The binder covered a largely helical surface of its target, a polymerase nucleotidyl transferase domain-containing protein from the DPANN group. A helix bearing aromatic and aliphatic side chains ran through the site, which also took in the N-terminus, two basic patches and a strand near the C-terminus.

Target sequence: MEPVESRLLGVFYMNPMGQFHIRQIGRETGLDTKTVMKHLKNFARKGIVFRKKEKNSFPFYEANRHSALFRYGKTHALLEKIYESGLIGHLEKELEPKAIVLFGSVRKGTYHEKSDIDIFVQAKKRKMDLPYYEKKLKHRISLFFEESPQQLSRGLLQNIYNGIVLSGELEL

The starting design was an 84-residue minibinder: SREVRRIIREVIRRFGFKVRSIERDGLNESLFLAYVKPSDDDSDDEDDYLLMRVFLTRRALRDPARLERRAAHEVRHFLSFLNS

Structure prediction before any mutation:
Amino acid sequence: MEPVESRLLGVFYMNPMGQFHIRQIGRETGLDTKTVMKHLKNFARKGIVFRKKEKNSFPFYEANRHSALFRYGKTHALLEKIYESGLIGHLEKELEPKAIVLFGSVRKGTYHEKSDIDIFVQAKKRKMDLPYYEKKLKHRISLFFEESPQQLSRGLLQNIYNGIVLSGELEL
Amino acid sequence: SREVRRIIREVIRRFGFKVRSIERDGLNESLFLAYVKPSDDDSDDEDDYLLMRVFLTRRALRDPARLERRAAHEVRHFLSFLNS
């Protein structure tokens, strides 16, 4: 069973620009109002969401999209789906890479519906069609191949160096 | 498993965190949810703990040395967000 915190925050990850009332969140998550209120209060205290109230209205909540804790949780929401999809195991088997590294907006926790999943693969370039995984994850997958990381532009290398290692070890 | 959580807890503590609890995710057997706060945080409030997600590979689950290294990578990932 997914933790209550993750289930609740999933509402915000799916629509990070959304404004949500407590009952809305309860309907989307199947959580009772008391549980939703408790966790939203804690998330607001930690700066993960904002609580807002306008005169003569019920309070609503919106994501603090720039919060480190929000972005961390958002990265992991998709990263867990990436692992569960079998994508990483498939790439390991087909490519025998030295490393697989997640970078770009997914790594940063700033991705949106149309963002690619940017993956560096330290291996010889090969044509890879990944429609099963792209459909399952609801994102295009952009593979970046390079056997010799020193041949990458400085900017790209820095992004990969700061990435999340999904498989192997990144040696620069 | 209790040994896996013990190792994760030890690694997290080495990075300067207190660990309230570590729970295995009900949907993903490779995912552990650690509730942590900085070791120098003297708060008594249970709600002051942060959620750290520790994803282990199947190989890491079966090999204690690999588990330790993988857990350390996951803690460094968490820190990279906090320091950004």

The binder met this surface with its second and third strands, the loop between them, and its third helix. Each mutant was made from the best design so far, the incumbent, and compared with it. All structures and outcomes described here were predictions from a model, and none was tested by experiment.

## Mutant 1: R70E

R70E left the binder's predicted hold on the target looser than the incumbent's. From the third helix, R70 had hydrogen-bonded to target Y83 and the backbone of target V165. Glutamate made no stable contact, probably because it is shorter and cannot donate hydrogen bonds as arginine does.

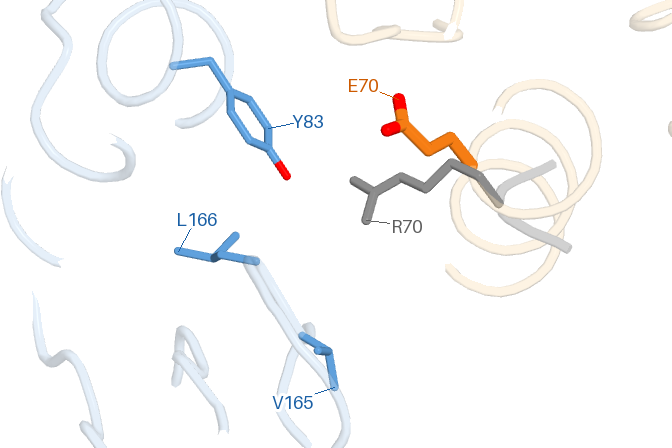
R70E beside target Y83, V165 and L166, with the old side chain gray, the new one orange and target residues blue. In every panel, a dashed line is a polar contact in that particular model; a bond that most other predictions lack is treated as absent in the text.

## Mutant 2: D47N

The D47N mutant was expected to bind on par with the incumbent, which stayed in place. Both versions of this loop residue lay against target N42 and made backbone hydrogen bonds to target R45 and K46, suggesting that the charge mattered little. Binder F81 also picked up a contact with target K108.

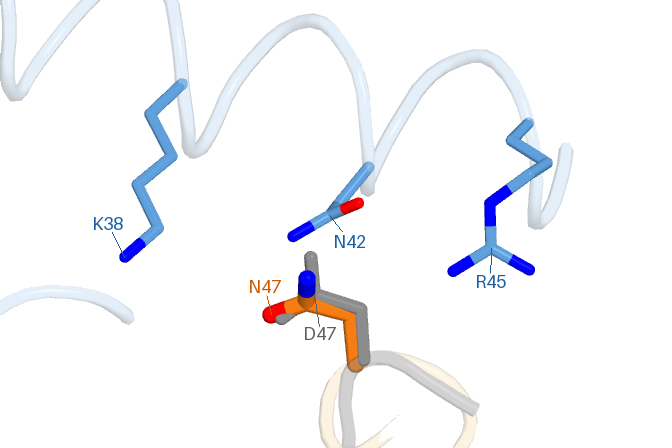
D47N near target K38, N42 and R45.

## Mutant 3: F55V

With F55V, the modelled binder engaged the target far less readily. F55, on the third strand, had rested against target Y83, and the mutant could not be placed reliably. Valine suits a strand, but it was presumably too short to replace the contact between two aromatic rings.

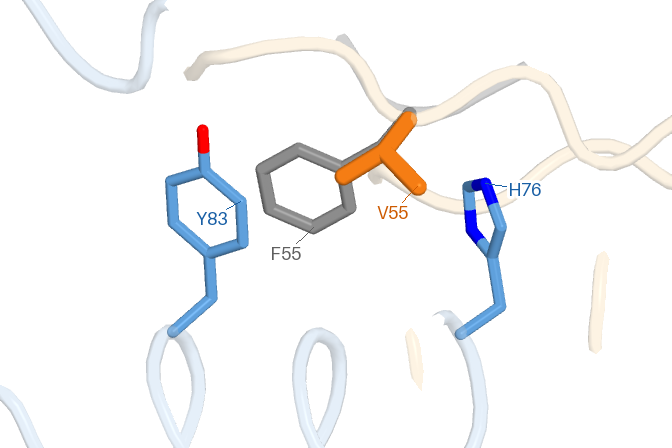
F55V laid onto the earlier design's pose, with target H76 and Y83.

## Mutant 4: F78Y

Predicted affinity was roughly retained with F78Y, and the change was not adopted. Either ring at this third-helix position packed against target Y72. The added hydroxyl found no hydrogen-bond partner on the target and seemed to be merely tolerated.

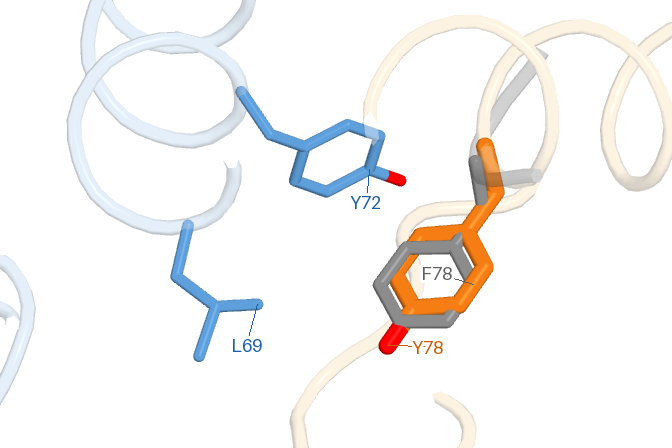
F78Y beside target L69 and Y72.

## Mutant 5: F81I

For F81I, the model expected binding to fall. Near the end of the third helix, F81 had nestled among target R71, Y72, T75 and R107. The mutant had no dependable bound arrangement, but a plausible reading is that branched isoleucine could not fill a space suited to a flat ring.

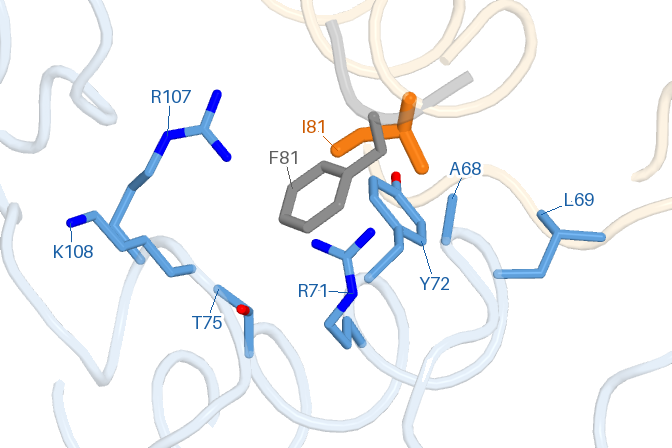
F81I among target residues including R71, Y72, T75 and R107.

## Mutant 6: R70L

In the computational screen, R70L was predicted to weaken binding greatly. No convincing pose emerged, so new contacts could not be read. A leucine side chain cannot form arginine's hydrogen bonds to target Y83 and V165, a likely liability shared with R70E.

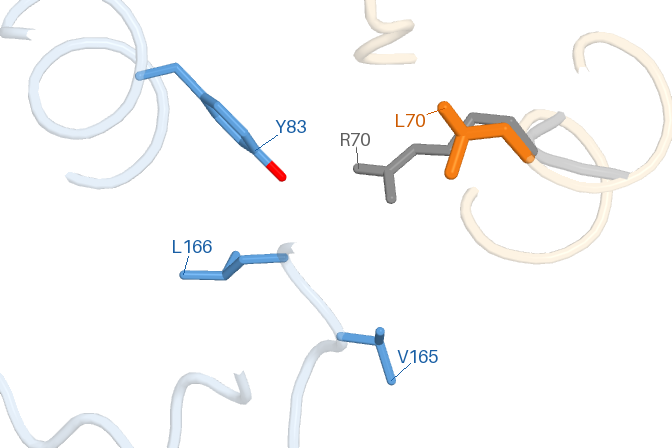
R70L superimposed on the earlier design's pose, with target Y83, V165 and L166.

## Mutant 7: L33N

L33N left the computed hold on the target much looser. L33, on the second strand, had packed against target P3, and the mutant's placement was uncertain. Proline offers a nonpolar ring, for which a small polar amide was probably a poor partner.

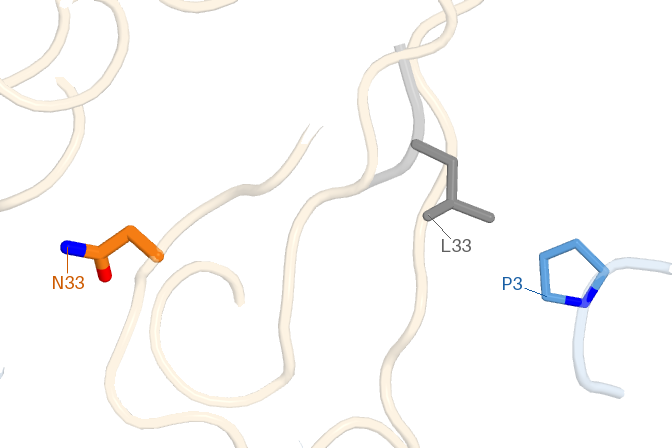
L33N laid onto the earlier design's pose, beside target P3.

## Mutant 8: R53Y

The R53Y mutant was expected to bind far more strongly, and it became the incumbent. On the third strand, R53 had hydrogen-bonded to target S6, made a backbone hydrogen bond to target Y72, leaned on target H76 and formed a salt bridge with target E80. Tyrosine gave up the salt bridge, kept the rest and added packing against Y72. A rigid ring with a polar tip apparently suited these aromatic neighbours better than a flexible charged chain.

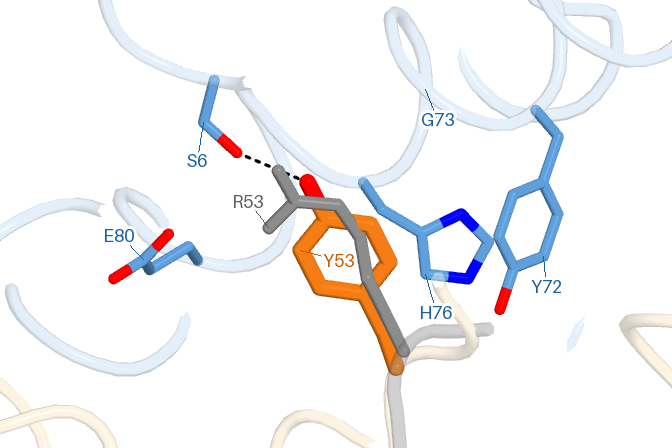
R53Y among target S6, Y72, G73, H76 and E80.

## Mutant 9: S84Y

Carrying S84Y, the binder was predicted to bind much less readily. Its terminal serine had hydrogen-bonded to target R71, which tyrosine only grazed. Binder D47 gained a backbone hydrogen bond to target N42, and binder R70 a contact with target L166. The lost bond may have contributed, but the contacts hardly explained so large a drop.

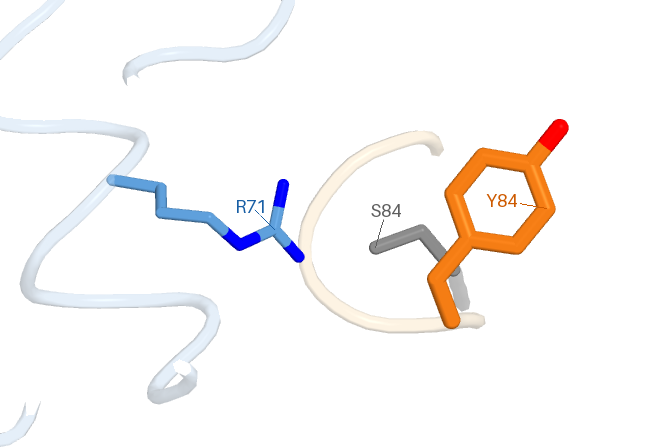
S84Y beside target R71.

## Mutant 10: F81D

Computed affinity was sharply diminished by F81D. The ring had touched target R71, Y72, T75, R107 and, in this incumbent, I164. Aspartate kept the Y72 contact and formed a salt bridge with R107, while binder R66 paired with target E169. These ion pairs apparently could not repay the lost packing. Binder Y53, F55 and R70 also lost their respective links to target S6, E80 and Y83.

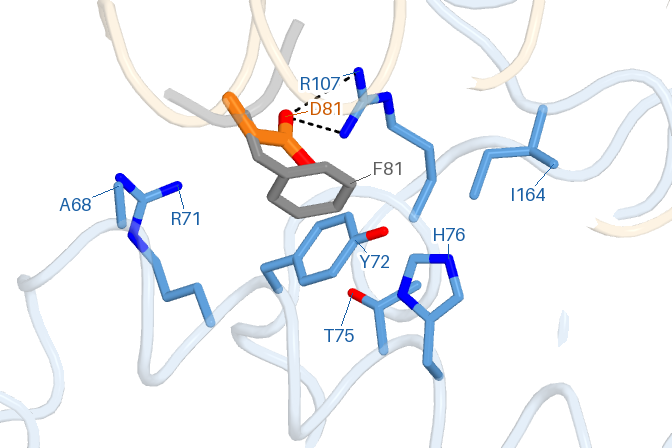
F81D among target residues including R71, Y72, T75, R107 and I164.

## Mutant 11: M52S

For M52S, the model expected binding to fall steeply. M52, on the third strand, had only brushed target Y72, yet the mutant could not be positioned with confidence. Interface contacts did not explain this; methionine may instead have supported the binder's own fold.

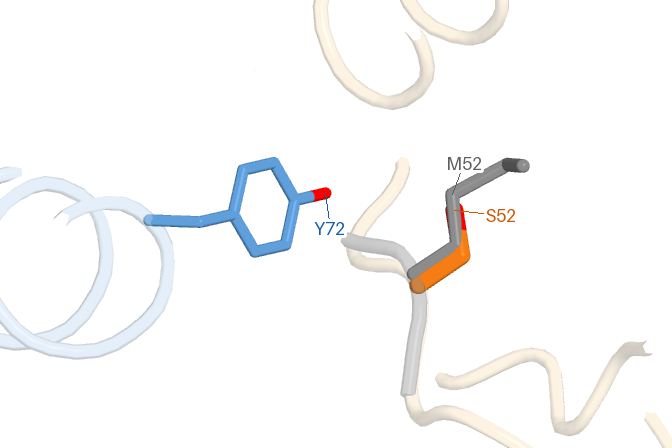
M52S overlaid on the earlier design's pose, near target Y72.

## Mutant 12: R70L

Screened again, now alongside Y53, R70L was predicted to weaken binding greatly. This time the contacts could be read: leucine made no lasting contact in place of the hydrogen bonds to target Y83 and V165, supporting the view that this position needed a long donor. Elsewhere, binder R66 gained a salt bridge with target E169, and binder F81 traded target T75 for K108.

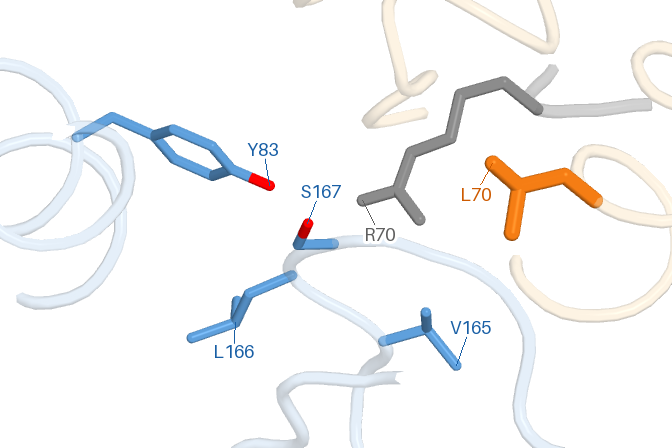
R70L near target Y83, V165, L166 and S167.

## Mutant 13: F81W

F81W left the modelled hold far looser than the incumbent's. Tryptophan kept target R71, Y72 and R107 but exchanged T75 and I164 for A68 and K108. Binder Y53 and R70 lost their hydrogen bonds to target S6 and Y83, and binder R69 its salt bridge with target E169. The larger ring may have nudged the whole binder out of register. Together with isoleucine and aspartate, it suggested a site closely matched to phenylalanine.

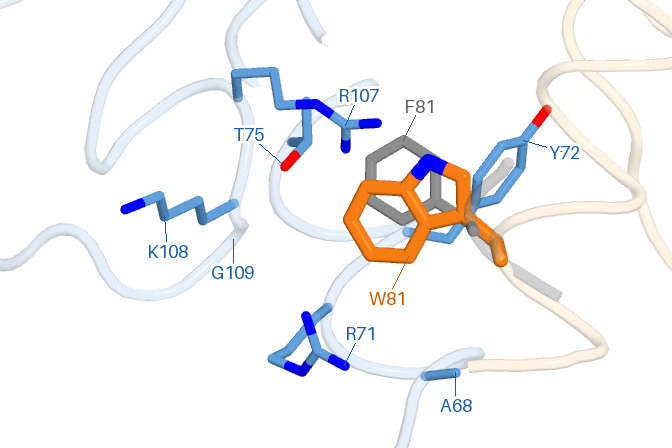
F81W among target residues including A68, R71, Y72, T75, R107 and K108.

## Mutant 14: Y53L

The Y53L mutant was expected to bind far more weakly than the incumbent. Leucine preserved the backbone hydrogen bond to target Y72 and the packing against Y72 and H76, but could not hydrogen-bond to target S6. Binder L31, F55 and R69 also lost their respective contacts with target E80, Y83 and E169. Nonpolar bulk alone seemed insufficient; of the three residues tried here, only tyrosine offered both a ring and a polar tip.

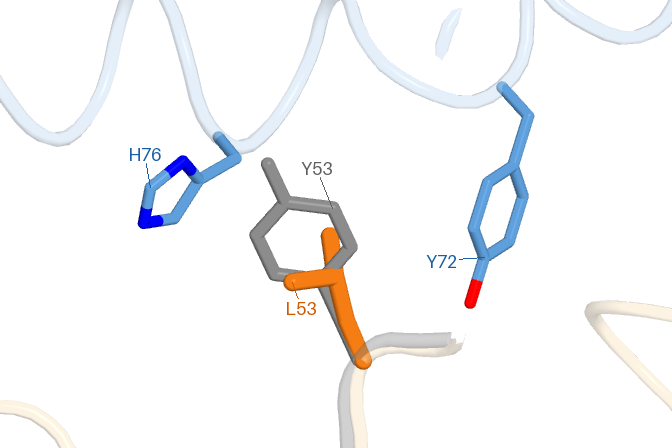
Y53L with target Y72 and H76, the old binder laid onto the new pose.

## Mutant 15: L33H

With L33H, the modelled binder engaged the target more readily, and the change was carried forward. Histidine packed against target P3 as leucine had. Nearby, binder Y35 gained packing and a hydrogen bond with target E5, while binder D47 replaced its packing against target N42 with a backbone hydrogen bond. The ring perhaps covered the proline as asparagine could not, and the benefit may have come indirectly through Y35.

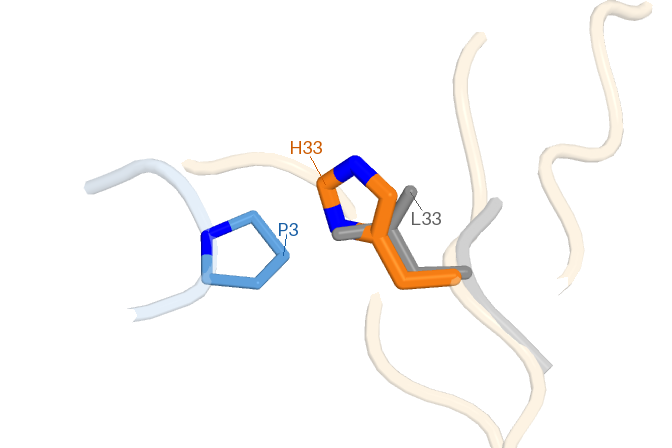
L33H beside target P3.

## Mutant 16: H77L

Predicted affinity improved with H77L, which joined the incumbent. On the third helix, H77 had touched target I164 and V165 and hydrogen-bonded to the V165 backbone. Leucine kept only I164, a natural aliphatic partner, but binder H73, one turn away, took over both interactions with V165. Binder F81 shifted a contact from target I164 to K108. Dividing the nonpolar and polar roles between two residues may have given a better fit.

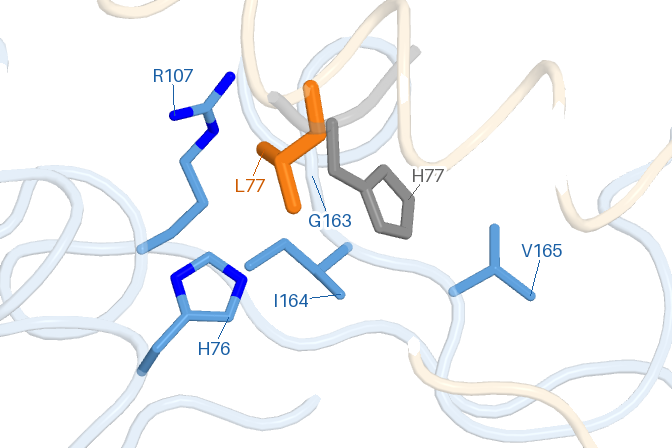
H77L among target H76, R107, G163, I164 and V165.

## Mutant 17: M52Y

For M52Y, the model expected binding to fall, so methionine stayed. Tyrosine likewise only skimmed target Y72, but binder R70 lost its hydrogen bond to target Y83 and binder H73 both links to target V165, while binder R66 gained a salt bridge with target E169. As with serine, the effect was probably indirect, passing through the binder's fold.

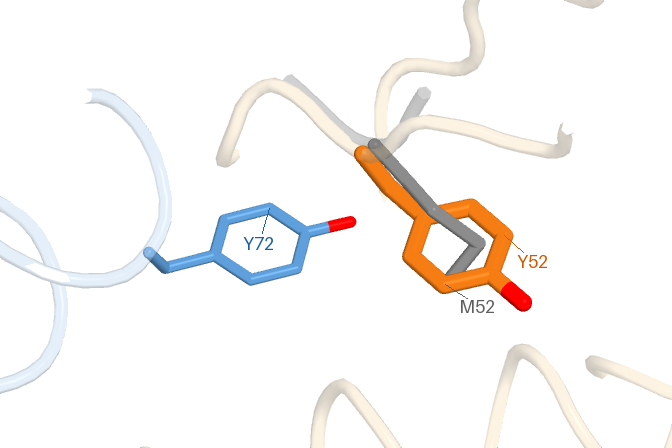
M52Y near target Y72.

## The resulting design

The best design combined L33H/R53Y/H77L and was predicted, with a confidently modelled interface, to bind far better than the start.

Final sequence: SREVRRIIREVIRRFGFKVRSIERDGLNESLFHAYVKPSDDDSDDEDDYLLMYVFLTRRALRDPARLERRAAHEVRLFLSFLNS

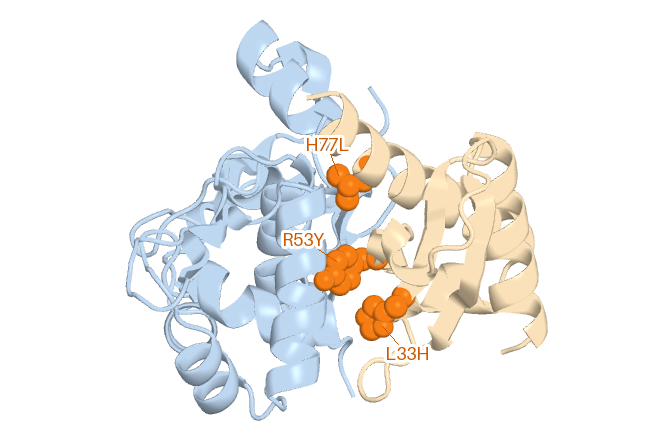
The whole final complex, with the target pale blue, the binder pale orange and the side chains of L33H/R53Y/H77L as orange spheres.

The predictions favored a binder that laid well-fitted aromatic rings along the target helix spanning Y72 to Y83: tyrosine at binder position 53, where it also reached target S6, and phenylalanine at 55 and 81. Against target I164 and V165, they favored leucine at binder position 77, with R70 and H73 supplying hydrogen bonds. Histidine at binder position 33 served best against target P3, while D47N and F78Y made little difference.

The changes to avoid, by the same predictions, were valine at 55, leucine at 53, asparagine at 33, glutamate or leucine at 70, and a smaller, charged or larger replacement for F81. The model also preferred the small polar serine to tyrosine at 84, and methionine at 52, even though that residue scarcely met the target.